User: The target is a DNA primase/polymerase bifunctional N-terminal domain-containing protein from Streptomyces.

Target sequence: MPRRTRPPWLPAERVIDAVGAGRWWDAIAVDGPLGYATAARLKQITDGHTGPIICDPQGPEPRLYFLVPAGTADRWAEPDTTPLGQCCYVGVNGTLDADTVGLHWITPPRCSRPEPLVRPQQLRSALGTARGIS

Starting minibinder: MVTVKYLDYPDGITAKVIVYRPPGFDTVLLRIRFVNRRTGRTHPGEVTVAADDEERGFELVAEMAREIARR

Predicted complex (target, then binder):
Amino acid sequence: MPRRTRPPWLPAERVIDAVGAGRWWDAIAVDGPLGYATAARLKQITDGHTGPIICDPQGPEPRLYFLVPAGTADRWAEPDTTPLGQCCYVGVNGTLDADTVGLHWITPPRCSRPEPLVRPQQLRSALGTARGIS
Amino acid sequence: MVTVKYLDYPDGITAKVIVYRPPGFDTVLLRIRFVNRRTGRTHPGEVTVAADDEERGFELVAEMAREIARR
Repeated sequence: MPRRTRPPWLPAERVIDAVGAGRWWDAIAVDGPLGYATAARLKQITDGHTGPIICDPQGPEPRLYFLVPAGTADRWAEPDTTPLGQCCYVGVNGTLDADTVGLHWITPPRCSRPEPLVRPQQLRSALGTARGIS
Repeated sequence: MVTVKYLDYPDGITAKVIVYRPPGFDTVLLRIRFVNRRTGRTHPGEVTVAADDEERGFELVAEMAREIARR
């Protein structure tokens, strides 16, 4: 009897699509080892309930996308991050268990109502700790 | 394969687009830096599309440029 509902922004199974930031969520992009360390710290802080995190392994280094509440990008000013709000499109894989060779989820959406997102204060704290470890 | 394109749009918007299409990957990634020369501000942008849908990626870049110009 699970009450799982795919959010309206999540593409169908086996579909990768560009989803506009600024409507359902914004994204904070963090590259390379800092991105991975931040995700790991965020998992510690939240006991695994991080909110959705996307990894795109291609490009000059892997890029992690932390899906945060819409409006966050306009207020975001942390170093070594890229805030993605309106006028940005994030690649989203509708296959929640996609393998790590391509676009995949570090933490998939829960498909609940509401869909919990990454909390900006927790992300900021995780970034601060991750920078201290590097 | 990595290519770089420089695009001009109406109302003073320019874009540097870095296109990543490594063979065997399921996506094409466009990383964009927009410059609005009227305001002097820069805006990062990103588009990831399915590997066989690169044209849609560039259509989205054009839409992003138009939205930036309306601000």

Advisor: None of these binders has been made or tested, so all structures and binding effects are predictions.

User: What happens in the first trial, binder threonine 48 to isoleucine?

Advisor: It comes out behind in the prediction, so the starting design remains the baseline. Thr48, on the binder's fourth strand, rests against target Gly91. Isoleucine is larger and lacks the hydroxyl, so it may fit poorly there, but the variant has no reliable bound pose to confirm this.

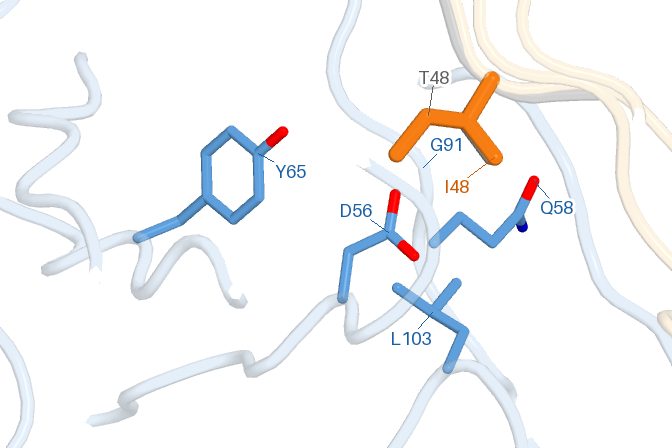
Threonine 48 to isoleucine, with the old side chain gray, the new one orange, and target residues including Gly91 and Tyr65 blue. Only one of the repeated predictions is pictured each time, with dashes for its possible hydrogen bonds; the text goes by what most predictions agree on, which may be fewer bonds.

User: What about threonine 27 to glutamine together with arginine 56 to leucine?

Advisor: Predicted affinity is far lower, and neither is kept. On the third strand, binder Thr27 hydrogen-bonds to target Gln58 and touches Ile16 and Leu103, while Arg56 on the binder's helix forms a salt bridge with target Asp17. Leucine cannot make that bridge, but the variant's placement is uncertain and either substitution could be responsible.

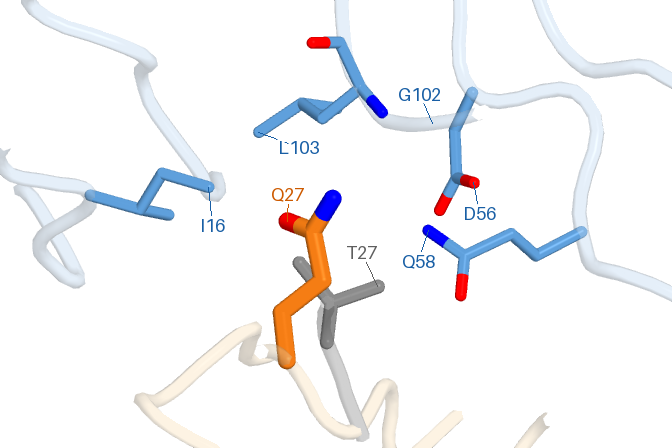
Threonine 27 to glutamine, near target Ile16, Gln58 and Leu103.

User: And glutamate 46 to asparagine?

Advisor: It is predicted to be tolerated, without gain, so Glu46 stays. This fourth-strand residue forms a salt bridge with target Arg63, hydrogen-bonds to Tyr65, touches Leu84 and pairs its backbone with Tyr89. Asparagine replaces the bridge with a hydrogen bond and keeps the rest, suggesting that polar bonding matters more than charge. A new salt bridge between binder Arg31 and target Asp31 may also compensate.

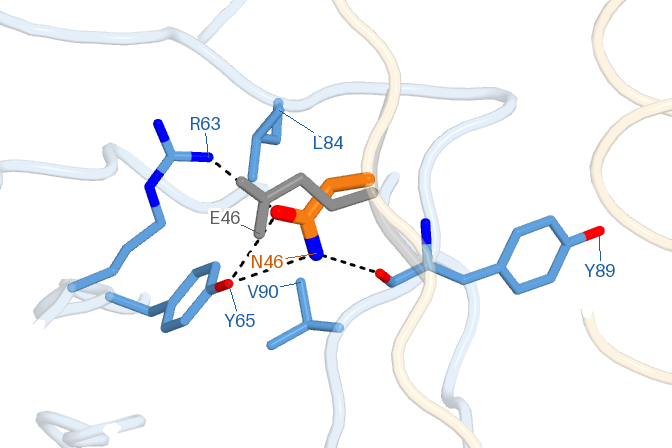
Glutamate 46 to asparagine, among target Arg63, Tyr65, Leu84 and Tyr89.

User: How does leucine 29 to glutamine fare?

Advisor: This variant is expected to be a much stronger binder and becomes the baseline. Leu29, on the binder's third strand, lies against target Gln58, whereas glutamine hydrogen-bonds to target Tyr65. An amide probably suits this polar patch better than a hydrocarbon does.

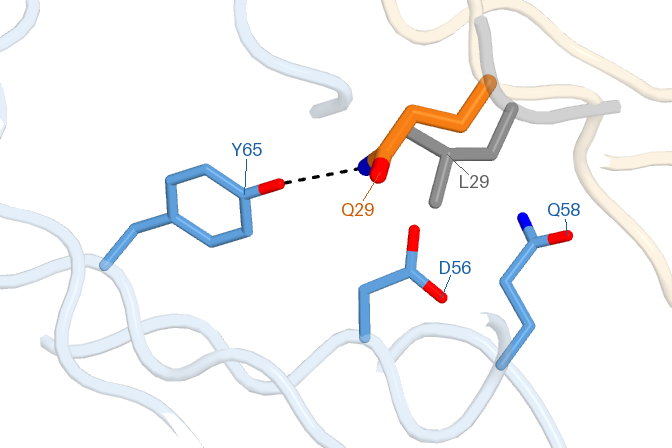
Leucine 29 to glutamine, beside target Asp56, Gln58 and Tyr65.

User: What does methionine 64 to alanine do?

Advisor: It is computed to be highly favorable and is carried forward. Met64 reaches from the binder's helix to target Cys87 and Tyr89. Alanine touches only Cys87, and binder Ile68 loses its contact with that cysteine. Lost contacts do not explain a gain, though a long, flexible side chain may be costly to accommodate here.

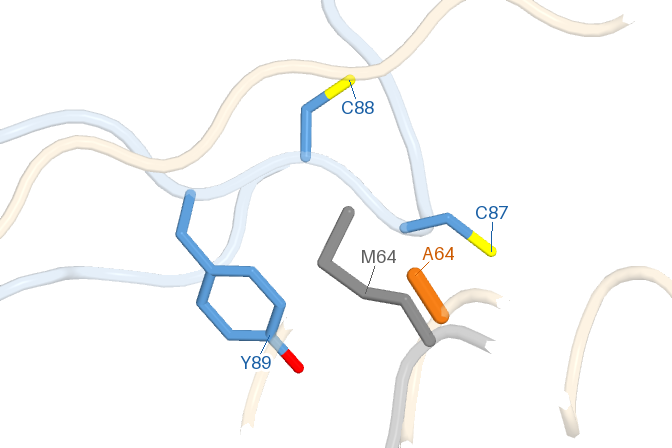
Methionine 64 to alanine, facing target Cys87, Cys88 and Tyr89.

User: Suppose we change proline 22 to glycine and aspartate 26 to proline?

Advisor: The pair comes out level in the prediction, leaving the baseline unchanged. Both sit in a binder loop. Gly22 only grazes target Gln58, which proline lies against, and Pro26 still touches target Ile16 and Gly102 but loses aspartate's hydrogen bond to the Leu103 backbone. Binder Tyr20 gains a backbone hydrogen bond to Gln58, perhaps offsetting the losses.

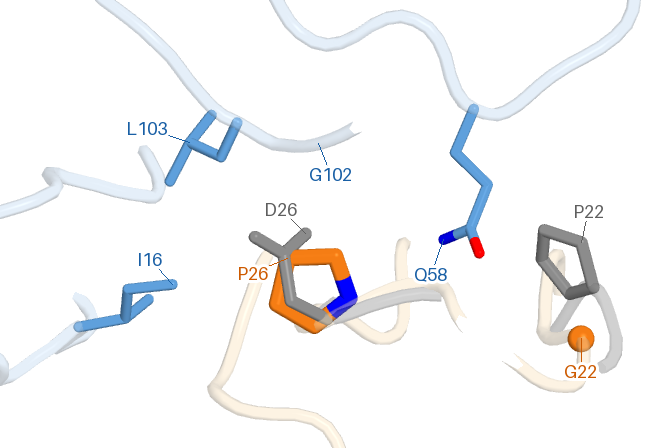
Aspartate 26 to proline and proline 22 to glycine, with target Ile16, Gln58, Gly102 and Leu103.

User: What about alanine 64 to valine?

Advisor: Predicted affinity is about the same, so alanine stays. Valine reaches target Tyr89 as well as Cys87, and binder Ile68 replaces Glu67 against that cysteine. Since methionine also reaches Tyr89, compactness seems to matter more at this helix position than that contact.

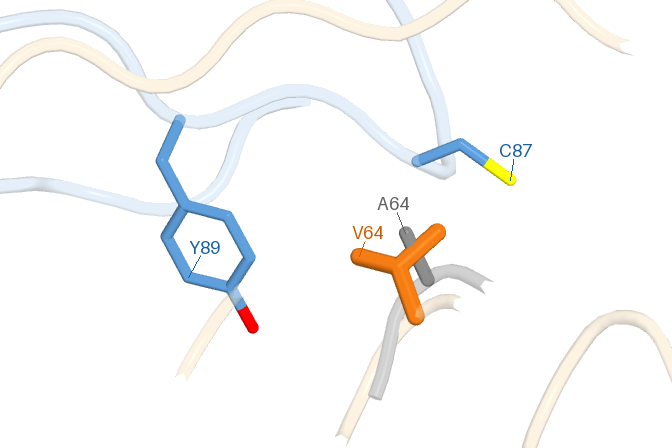
Alanine 64 to valine, next to target Cys87 and Tyr89.

User: And proline 44 to leucine with glutamate 46 to tryptophan?

Advisor: Together they are predicted to be very damaging and are dropped. On the binder's fourth strand, Pro44 scarcely reaches target Cys88, while Glu46 bonds with target Arg63 and Tyr65. A bulky tryptophan could disrupt those polar links, but no dependable complex emerges and the two effects cannot be separated.

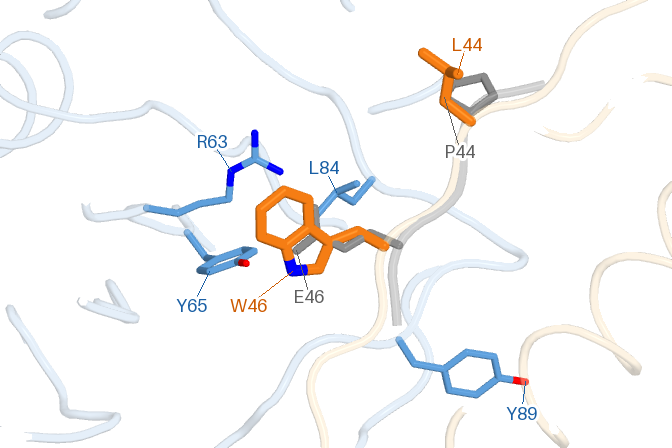
Glutamate 46 to tryptophan and proline 44 to leucine, laid onto the earlier design's pose near target Arg63, Tyr65 and Tyr89.

User: How about aspartate 26 to tyrosine with glutamate 46 to phenylalanine?

Advisor: This trial comes out far behind in the prediction, and the baseline holds. Binder Phe46 keeps the backbone pairing with target Tyr89 but loses the Arg63 salt bridge and the Tyr65 hydrogen bond. Binder Tyr26 trades contacts with target Ile16 and Leu103 for Gln58 and Val101. Leaving polar target groups without partners is a plausible cost, although neither substitution is isolated.

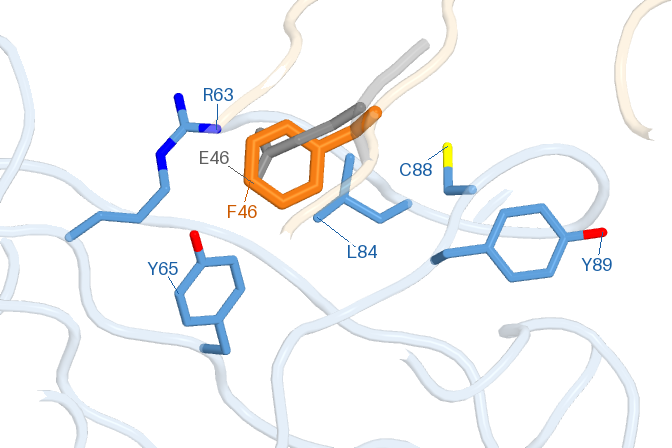
Glutamate 46 to phenylalanine, with target Arg63, Tyr65, Leu84 and Tyr89.

User: What comes of arginine 21 to serine plus proline 22 to glycine?

Advisor: Predicted affinity is higher, and both join the baseline. Where the binder's second strand enters the loop, Arg21 brushes target Gln58 and Pro22 rests on it. Neither replacement keeps a consistent target contact, but binder Asp26 gains hydrogen bonds to Gln58, even as its neighbors Phe25 and Thr27 lose some packing. The pair may let the loop settle differently around that glutamine.

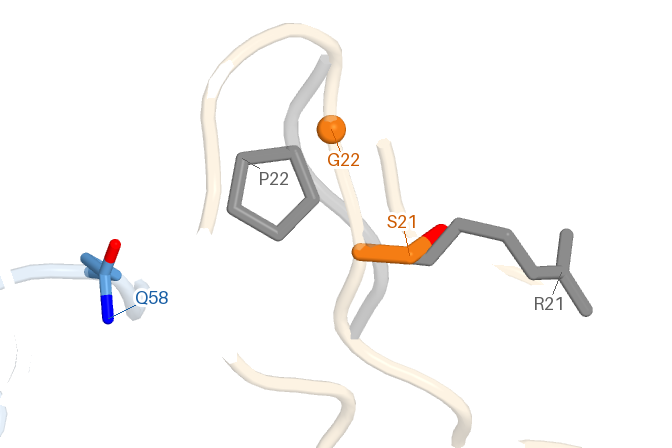
Proline 22 to glycine and arginine 21 to serine, near target Gln58.

User: And arginine 56 to glutamate?

Advisor: It is computed to be strongly unfavorable, so arginine stays. Binder Arg56 pairs with target Asp17, and glutamate would turn that attraction into repulsion. This is the likely cause, though the variant cannot be placed on the target with confidence.

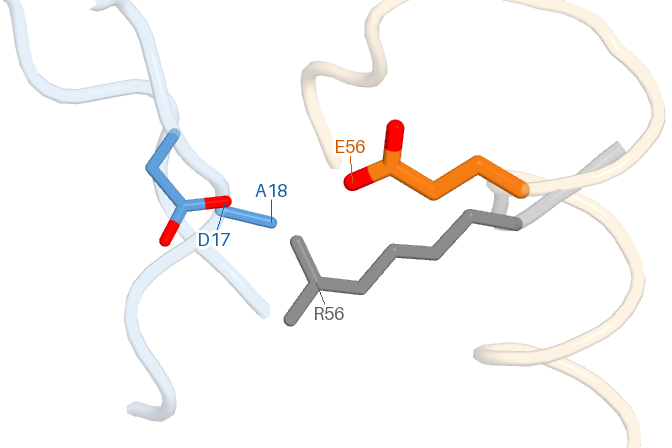
Arginine 56 to glutamate, overlaid on the earlier design's pose beside target Asp17 and Ala18.

User: What does aspartate 26 to threonine change?

Advisor: Predicted affinity hardly moves, and aspartate is retained. Threonine preserves this loop position's hydrogen bonds to target Gln58 and the Leu103 backbone, so the charge appears dispensable. Its contact with target Ile16 disappears, as does binder Thr27's hydrogen bond to Gln58, at no evident cost.

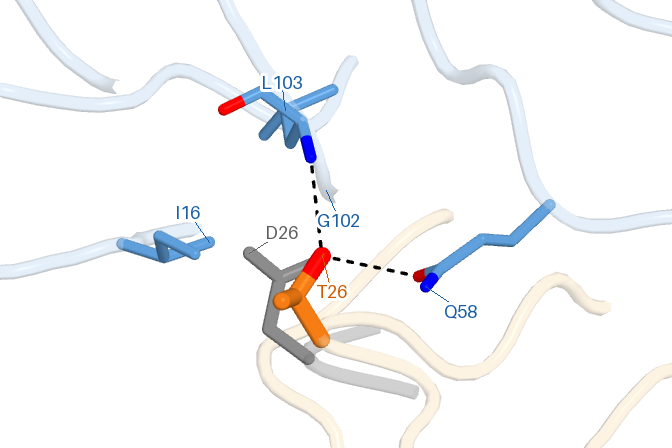
Aspartate 26 to threonine, among target Ile16, Gln58, Gly102 and Leu103.

User: How does valine 47 to tryptophan do?

Advisor: The variant is expected to be a much weaker binder and is set aside. Val47, on the binder's fourth strand, lies against target Tyr89. Tryptophan adds contact with target Cys88 and a backbone bond to Tyr89, but binder Asp26 loses its hydrogen bonds to target Gln58. The large ring may shift the binder, gaining local contact at the loop's expense.

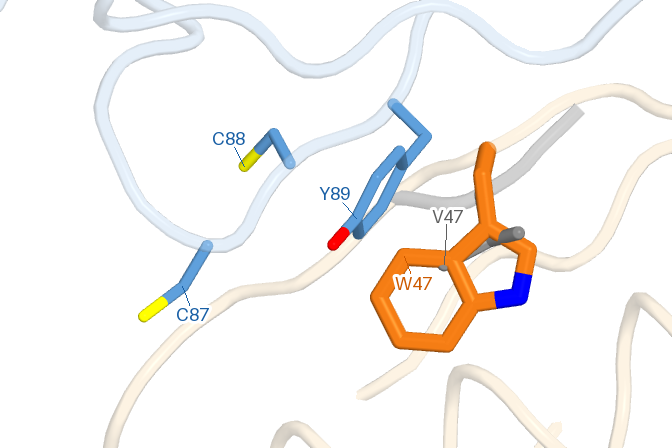
Valine 47 to tryptophan, beside target Cys87, Cys88 and Tyr89.

User: What about threonine 27 to leucine with alanine 64 to phenylalanine?

Advisor: The combination is predicted to be severely damaging, so neither is adopted. Binder Thr27 hydrogen-bonds to target Asp56 and Gln58, which a leucine side chain cannot do, and phenylalanine may crowd target Cys87 where Ala64 sits. Without a trustworthy pose, either explanation remains possible.

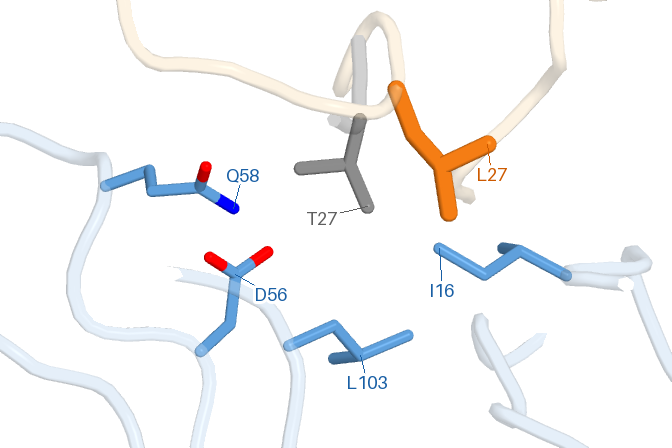
Threonine 27 to leucine, placed on the earlier design's pose near target Asp56, Gln58 and Leu103.

User: And isoleucine 18 to threonine?

Advisor: It is computed to be neutral, and the baseline stands. Neither residue at this second-strand position makes lasting contact with the target, which probably explains the indifference.

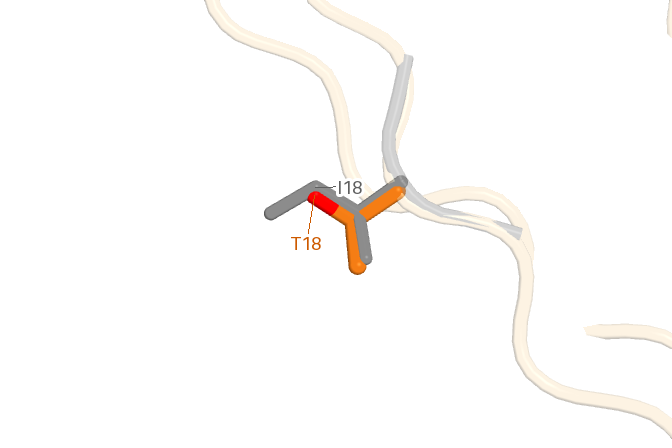
Isoleucine 18 to threonine, with no target residue close enough to be drawn.

User: What happens with phenylalanine 25 to isoleucine?

Advisor: It is predicted to be tolerated but offers no advantage, so phenylalanine stays. Both side chains reach from the binder's loop to target Gln58, suggesting that an aromatic ring is optional. Binder Asp26 and Thr27 lose hydrogen bonds to Gln58, perhaps balanced by new packing from binder Tyr20 and Thr27.

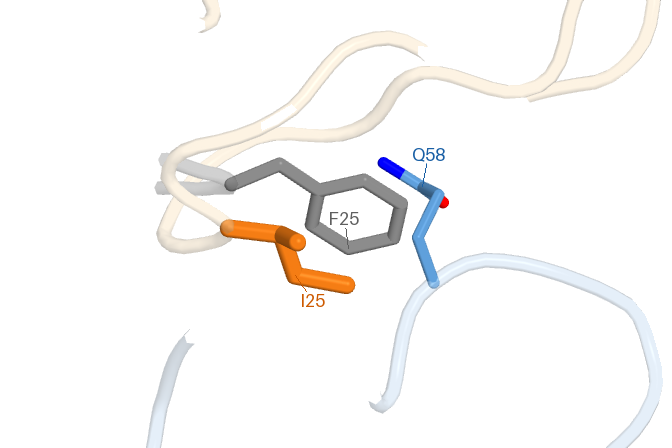
Phenylalanine 25 to isoleucine, next to target Gln58.

User: Which design leads overall?

Advisor: The one combining leucine 29 to glutamine, methionine 64 to alanine, arginine 21 to serine and proline 22 to glycine. It comes out far ahead of the start in the prediction, with a confidently modelled interface.

Final sequence: MVTVKYLDYPDGITAKVIVYSGPGFDTVQLRIRFVNRRTGRTHPGEVTVAADDEERGFELVAEAAREIARR

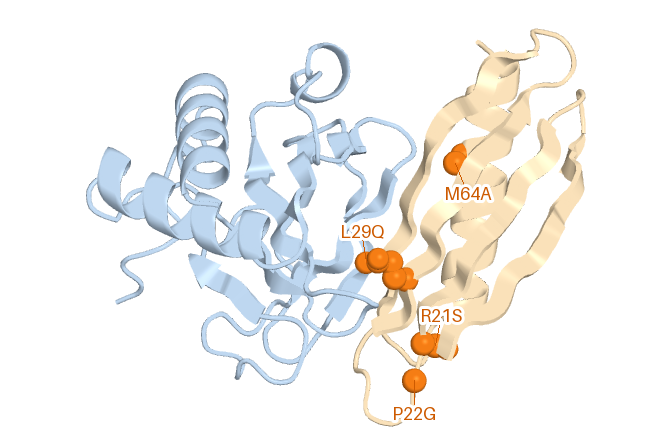
The whole final complex, with the target pale blue, the binder pale orange and side chains that differ from the start as orange spheres.

User: So what does this target want from a binder?

Advisor: The predictions favor a binder strand that pairs with the backbone of target Tyr89 through positions 46 and 48, with modestly sized Val47 and Thr48. They favor polar partners for target Tyr65 and Arg63: glutamine at binder position 29, and glutamate or asparagine at 46.

Around target Gln58, they favor hydrogen bonding from binder Thr27 and from aspartate or threonine at 26, with Ser21 and Gly22 together leading into the loop, although individual bonds there can be traded. On the binder's helix, they favor arginine at 56 opposite target Asp17 and a compact alanine or valine at 64 against target Cys87.

They argue against a negative charge at binder position 56, leucine at 29, tryptophan at 47, isoleucine at 48 and methionine at 64. Aromatic residues at 46 and replacements for Thr27 also look risky, though that evidence comes only from paired substitutions.